Student: The target is a DUF433 domain-containing protein from Flavobacteriia.

Target sequence: MDYKQYITLNSDRRFGKPIIIRTRITVFDVLNWLANGMTINEIIEDFPELNETQIKACLFYAADNKLNIIFKLNREINS

Starting nanobody, numbered sequentially: QVQLQESGGGLVQAGGSLRLSCAASGRTFLIKTMGWFRQAPGTEREFVAAISLSDGSTYYADSVKGRFTISIDKAKNTVYLQMNSLKPEDTAVYYCAASLTEFDIDLFNYWGQGTQVTVSS

Structure prediction before any mutation:
């Protein structure tokens, strides 16, 4: 999934944290809810402006940023 | 996921004091912010005060600063609004509200049924 179409850093909302586009909901909010045991359906019930694709985009965003950390470490080691 | 129940409303004379309580139940460990809004007849619901459950930061509307104090008992998942120096314009239905996010006035998703506060002159 290309999460970049669903998530923006170029908002004056939430102090510039990554948010789901056209909402005030941060990637970190979604990750925290999932980690504390909310299902995707429960999140949508409470935040009906969200859909499953947007919520999954938050997971892909988090996974991609961990890969970027690994690539940064590899570049520093292999120089 | 979260239920809110207000109490403590009533009739009070101008210059008087009143303390509102709001108990949260359900999946209360998800709550990051609790607060109070109010609505007088024929007006939009307006923000009054909020408190962060993570660091205790408080937020107040300009109209109530210095007169109202929000506090929390985390063990009871209960937020309080101490209202001093009450004025007739404070007359409204007061709603407890909660959010699963850090404080943002637009992200309160859970609401109580409201409690009436009437300030007579």
């Amino acid at each position: 999934m290309d999460y970049k179409q669903y998530i923006t850093l170029n908002s004056d909302r939430r102090f510039g944290k990554p948010i789901i586009i056209r909402t005030r909901i941060t990637v970190f909010d979604v990750l925290n809810w999932l980690a504390n045991g909310m299902t995707i359906n429960e999140i949508i019930e409470d935040f009906p402006e969200l859909n499953e694709t947007q919520i999954k985009a938050c997971l892909f965003y988090a996974a991609d940023n961990k890969l970027n950390i690994i690539f940064k470490l590899n570049r520093e080691i292999n120089s | 996921q979260v239920q809110l129940q207000e109490s403590g409303g009533g009739l009070v004379q101008a210059g008087g004091s009143l303390r509102l309580s709001c108990a949260a139940s359900g999946r209360t460990f998800l709550i990051k912010t609790m607060g109070w809004f109010r609505q007088a007849p024929g007006t939009e619901r307006e923000f009054v005060a909020a408190i962060s459950l993570s660091d205790g930061s408080t937020y107040y509307a300009d109209s109530v600063k210095g007169r109202f104090t929000i506090s929390i008992d985390k063990a009871k998942n209960t937020v309080y609004l101490q209202m001093n120096s009450l004025k007739p314009e404070d007359t409204a239905v007061y709603y407890c509200a909660a959010s699963l996010t850090e404080f943002d006035i637009d992200l309160f998703n859970y609401w109580g049924q409201g409690t009436q506060v009437t300030v007579s002159s």

Tutor: All structures and changes in binding here are computed, with none measured.

Student: What happens with R27H, K32Y and L100W together?

Tutor: A predicted loss. In the starting design, R27 in CDR1 forms a salt bridge with target E42 and a hydrogen bond to the target's G37 backbone, while K32 only grazes target N32. L100 in CDR3 rests against target W33, M38 and F47. The variant has no reliable pose, and no edit can be singled out.

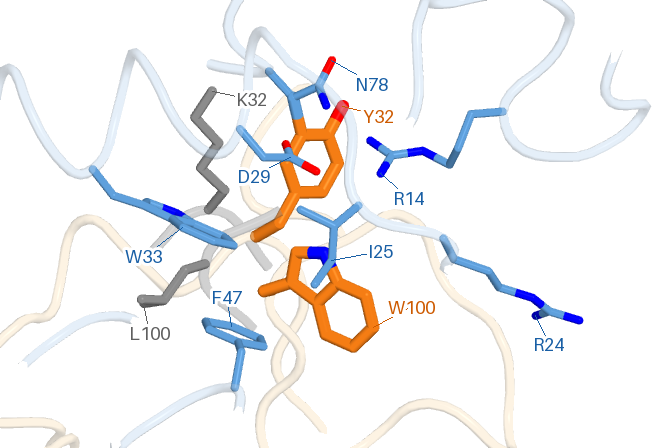
L100W and K32Y near target D29, W33 and F47, with old side chains gray, new ones orange and target residues blue. In every panel, a dashed line is a polar contact in that particular model; a bond that most other predictions lack is treated as absent in the text.

Student: And F29I, in CDR1?

Tutor: Predicted binding is essentially unchanged. Isoleucine lies against target N36 as phenylalanine does, so the ring seems dispensable, though binder L107 loses touch with target R14. The start remains the working design.

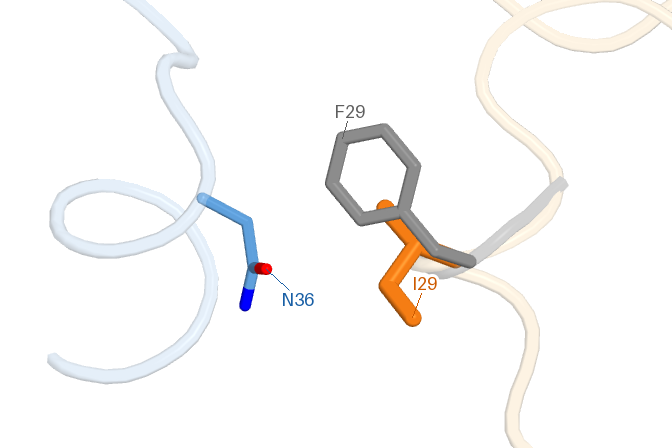
F29I beside target N36, with the old binder laid onto the new pose.

Student: What about L30Y next door?

Tutor: That gives a predicted loss. Leucine nestles against target N36 and M38. The longer, more rigid tyrosine may fit poorly there, but its pose is too uncertain to tell.

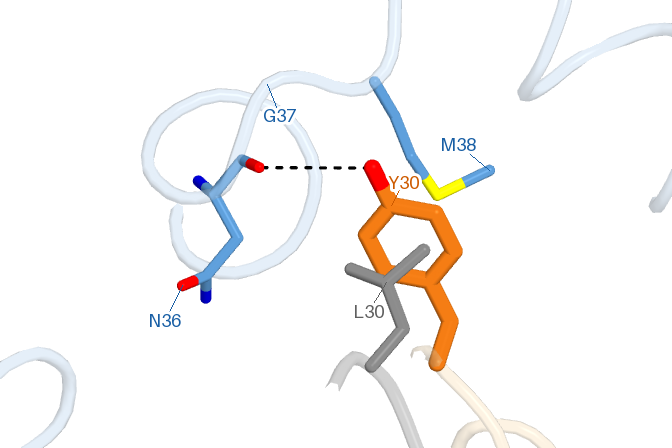
L30Y near target N36, G37 and M38.

Student: Suppose we combine R27I, D104S and L107F.

Tutor: The predicted loss is large. In CDR3, D104 and L107 both lean on target R14 and R24, and D104 forms a salt bridge with that R24. No dependable pose emerges, but removing the charges at binder positions 27 and 104 plausibly hurts.

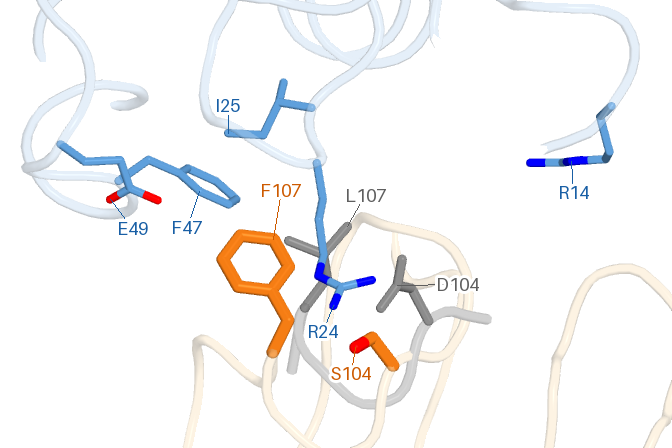
L107F and D104S near target R14, R24 and I25.

Student: How does L107Y do alone?

Tutor: No real change is predicted. Tyrosine gives up target R14, keeps R24, reaches I25 and F47, and hydrogen bonds to E49. Binder T101 picks up target F47 and binder D106 forms a salt bridge with target R24, while binder Y110 stops resting on target D46. Extra contacts need not add up to a gain, and the working design keeps leucine.

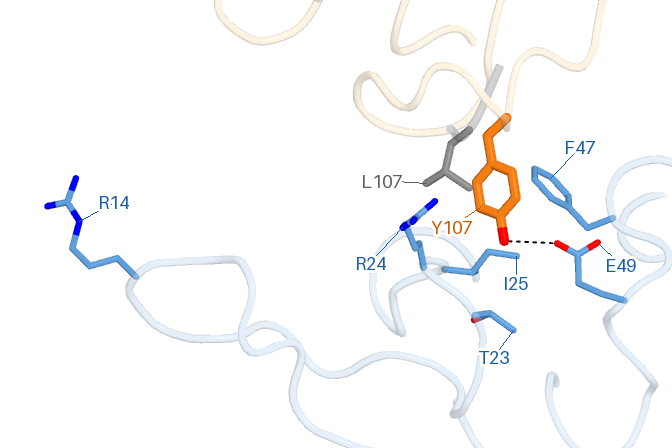
L107Y among target R14, R24, I25, F47 and E49.

Student: What does Y110N do, at the end of CDR3?

Tutor: It comes out about even in the predictions. Tyrosine lies against target D46 and hydrogen bonds to it, whereas asparagine makes no lasting contact. That interaction apparently contributes little, but the edit is not kept.

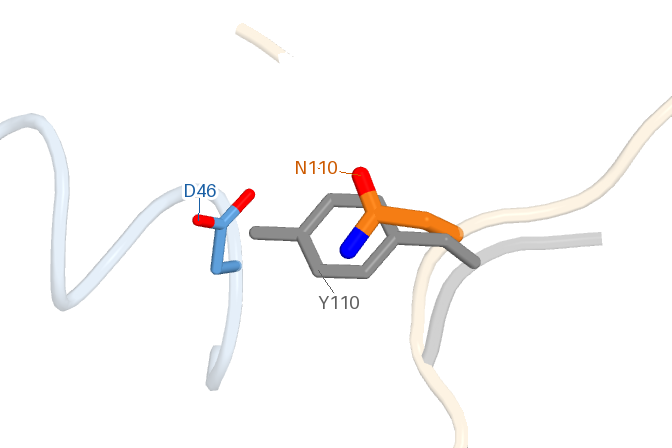
Y110N beside target D46.

Student: And Y110N together with K32S and T101K?

Tutor: A large predicted loss. T101 in CDR3 sits against target D29 and W33, where a long, charged lysine might not fit. Since Y110N alone is neutral, suspicion falls on the other edits or the combination, but there is no trustworthy pose to check.

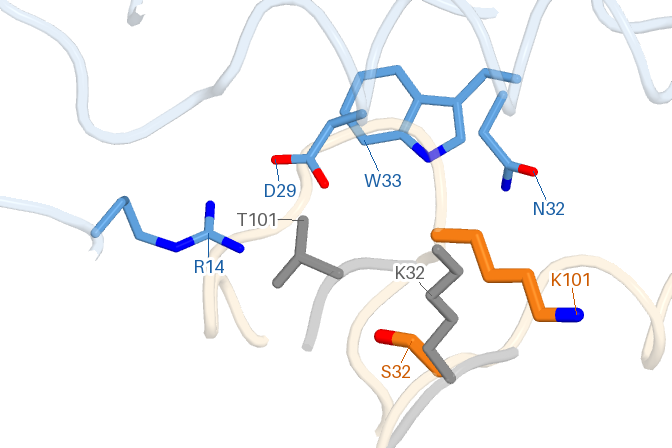
T101K and K32S near target D29, N32 and W33, with the variant laid onto the earlier design's pose.

Student: What about L100R, D104F and L107T?

Tutor: This design shows a large predicted loss. It puts a charge where leucine meets target W33, M38 and F47, removes the acid paired with target R24, and shortens binder residue 107. Any of these could matter, and the pose is unresolved.

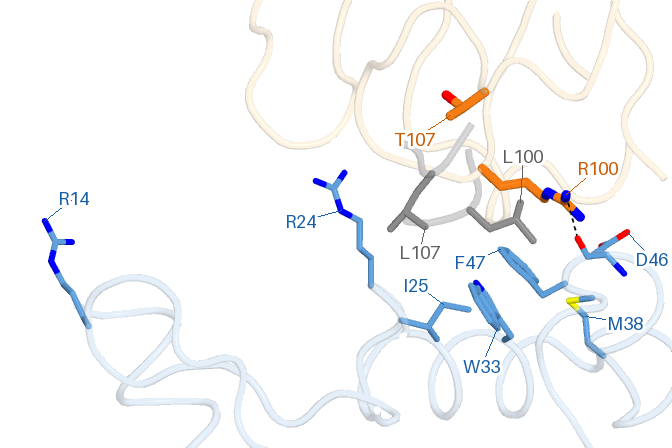
L100R and L107T near target R14, R24, W33, M38 and F47.

Student: And L107V by itself?

Tutor: A loss is predicted. Leucine lies along target R14 and R24, whose long side chains offer nonpolar surface as well as charge. Valine is shorter and branches closer to the backbone, so it may fit them less well, though its placement is uncertain.

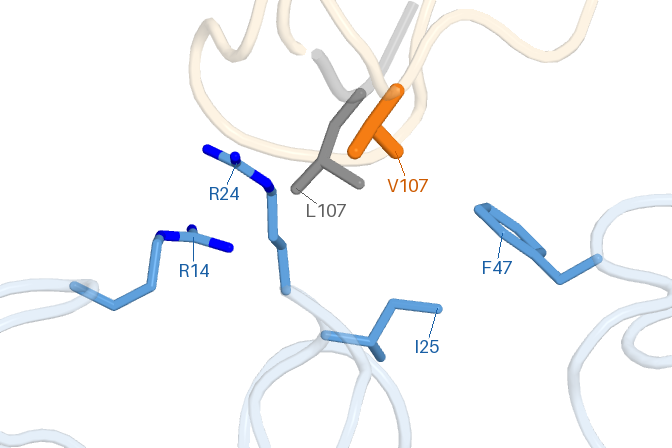
L107V near target R14, R24, I25 and F47.

Student: What if R27P and Y110F accompany L107V?

Tutor: Then the predicted loss is large. Proline cannot replace arginine's bonds to target E42 and G37, and phenylalanine lacks the hydroxyl tyrosine can offer target D46. Without a credible pose, their shares remain unclear.

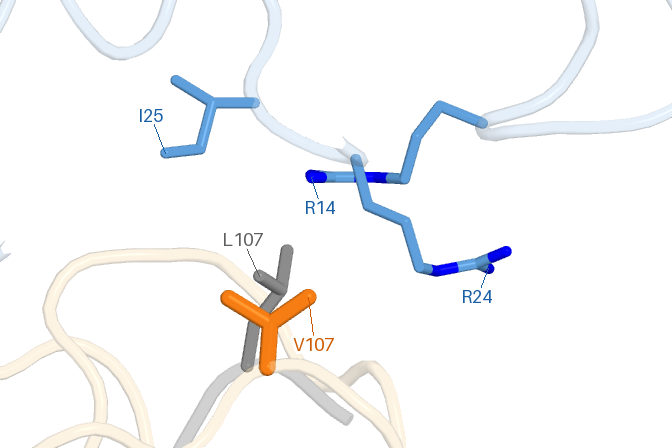
L107V near target R14, R24 and I25.

Student: How does N109R fare, in CDR3?

Tutor: It brings a large predicted gain. Asparagine touches target F47 and hydrogen bonds to the backbone of target D46. Arginine lacks that bond in this model, but stays on F47 and forms a salt bridge with target E49. Its length and positive tip probably suit an aromatic ring with an acid nearby. This becomes the working design.

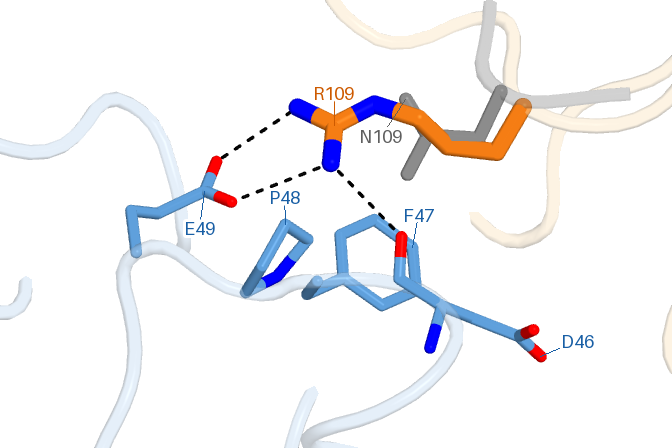
N109R beside target D46, F47, P48 and E49.

Student: What does L107T do on that background?

Tutor: It causes a large predicted loss. Where leucine sits firmly on target R14 and R24, threonine only brushes R24, I25 and F47. It seems too short to do the same job.

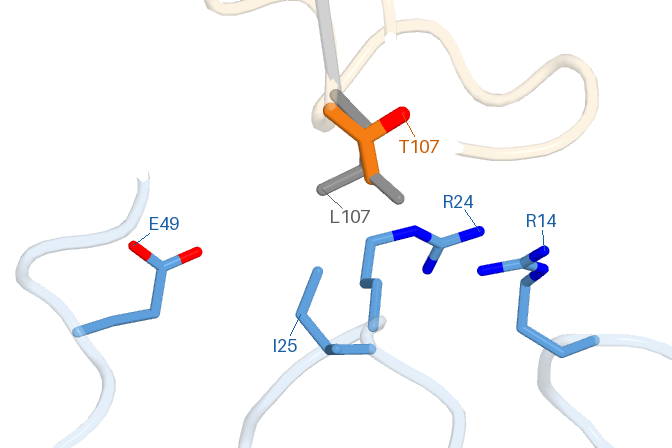
L107T near target R14, R24, I25 and E49.

Student: And R27Q?

Tutor: The result is a predicted loss. Glutamine holds neither the salt bridge to target E42 nor the hydrogen bond to target G37. Binder D106, which touches target R24 in the working design, also loses that contact. Polarity alone appears no substitute for arginine's reach and charge.

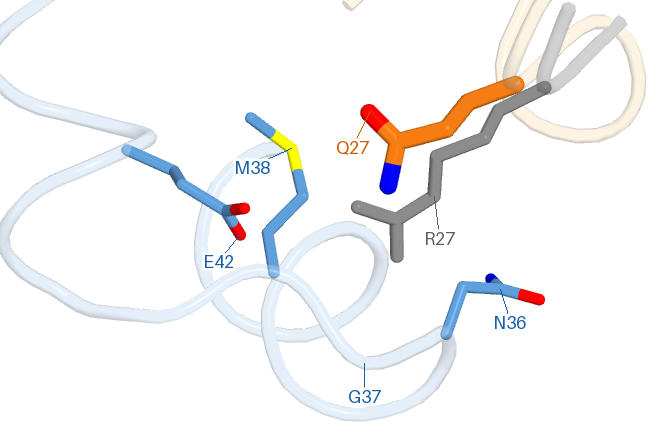
R27Q near target G37, M38 and E42.

Student: What comes of F29Y, D106Q and R109F?

Tutor: A large predicted loss. Y29 still meets target N36, and Q106 still meets target R24. F109, however, rests on target D46 and gives up both F47 and the E49 salt bridge. That is the likeliest cause, although the edits are not separated.

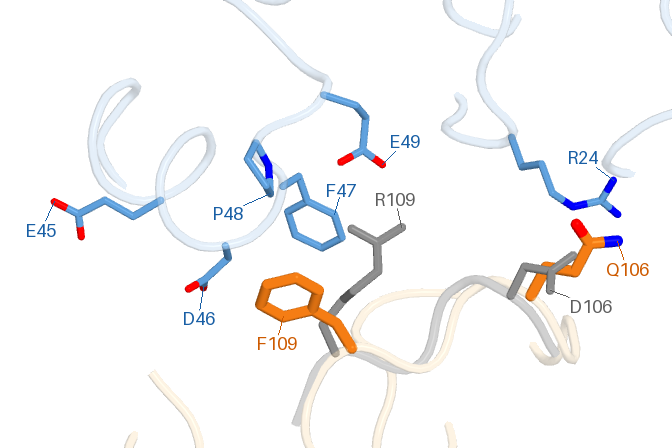
R109F and D106Q near target R24, D46, F47 and E49.

Student: How about T101Q, L107W and R109I?

Tutor: Here too the predicted loss is large. Q101 hydrogen bonds to target R24 and D29, W107 keeps target R14 and R24, and I109 touches target D46 and F47. But the bridge to target E49 is gone, and binder D104 and D106 no longer lie against target R24. The new hydrogen bonds seem not to compensate.

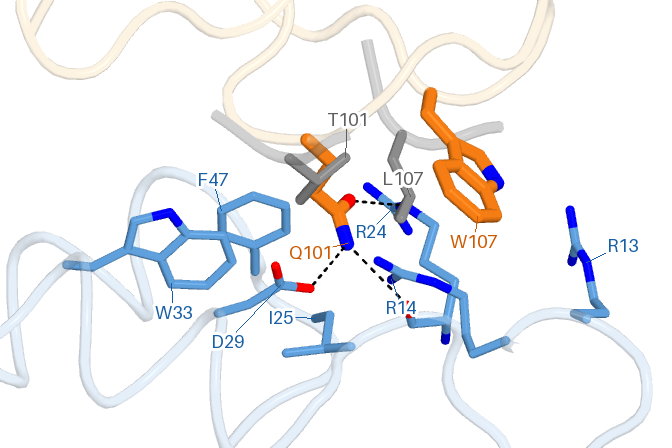
T101Q and L107W near target R14, R24, D29 and W33.

Student: What about F29I with E102D and D106E?

Tutor: Together they give a predicted gain. In CDR3, E102 hardly reaches target R14, whereas D102 forms a salt bridge with target K17. E106 stays against target R24, and I29 only skims target N36. The shorter acid may be better placed for the lysine, but no design isolates that edit. All three enter the working design.

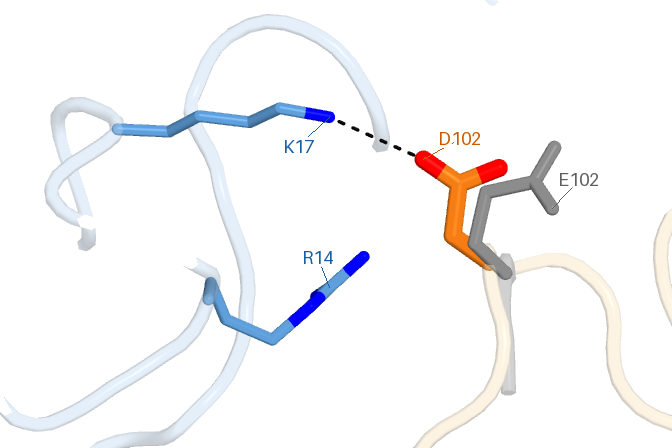
E102D near target R14 and K17.

Student: And L107I?

Tutor: The predictions show a large loss. Isoleucine touches target R14 and R24 just as leucine does, so the contacts don't explain it. Like valine and threonine, it branches at the beta carbon, which the loop may accommodate poorly. The tolerated tyrosine has no such branch.

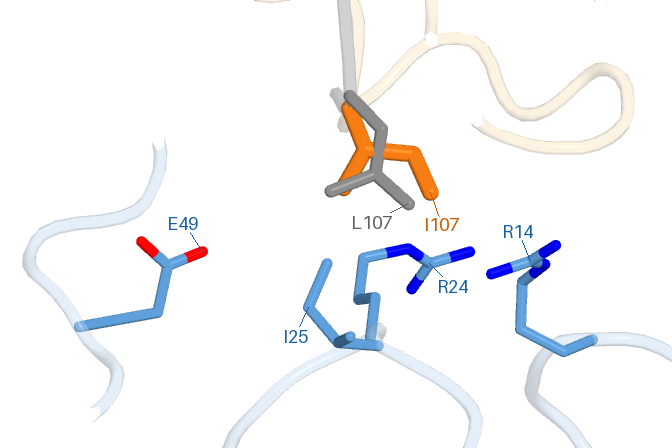
L107I near target R14, R24, I25 and E49.

Student: What does L100Q do?

Tutor: It leads to a predicted loss. Glutamine keeps leucine's backbone hydrogen bond to target W33, still touches W33 and F47, and adds a hydrogen bond to target D46. Yet it leaves target M38, and binder L30 loses target N36. This oily patch probably prefers a nonpolar partner.

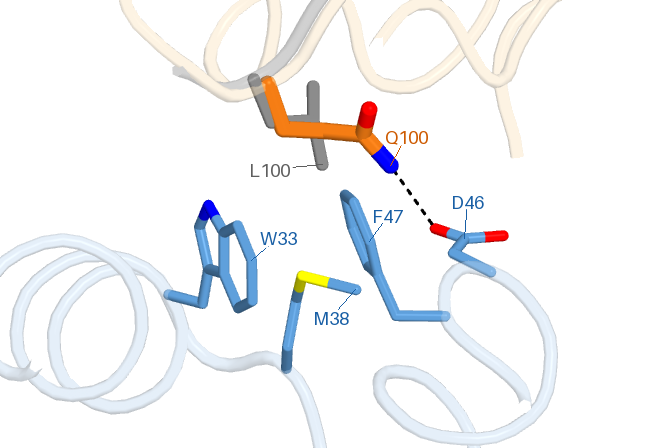
L100Q among target W33, M38, D46 and F47.

Student: Which design is best overall?

Tutor: The working design with F29I, E102D, D106E and N109R. It shows a large predicted gain over the start, and its interface is modelled with confidence.

Final sequence: QVQLQESGGGLVQAGGSLRLSCAASGRTILIKTMGWFRQAPGTEREFVAAISLSDGSTYYADSVKGRFTISIDKAKNTVYLQMNSLKPEDTAVYYCAASLTDFDIELFRYWGQGTQVTVSS

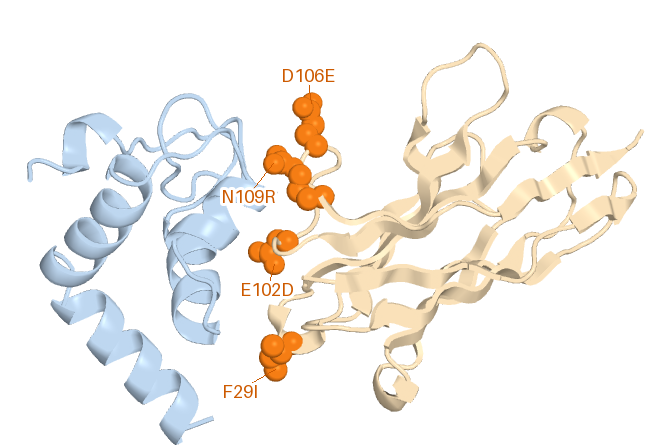
The final complex, with the target pale blue, the binder pale orange and side chains that differ from the start as orange spheres.

Student: So what does this target want from a binder?

Tutor: The predictions favor matched charges around a nonpolar center, supplied mostly by CDR3. Binder L100 covers target W33, M38 and F47, with T101 on target D29 and W33, and L30 on target N36 and M38.

Arginines suit binder positions 27 and 109, pairing with target E42 and E49 respectively. In the final model, R109 also rests on target F47 and hydrogen bonds to the target's D46 backbone. Acids at binder positions 102, 104 and 106 meet the basic patch of target K17, R14 and R24, though none is tested alone. Leucine at binder position 107 lies along those arginines, and tyrosine is tolerated there.

Binder positions 29 and 110 look more forgiving. The predictions argue against beta-branched residues at 107, tyrosine at 30, glutamine at 100, and giving up the arginine at 27 or 109.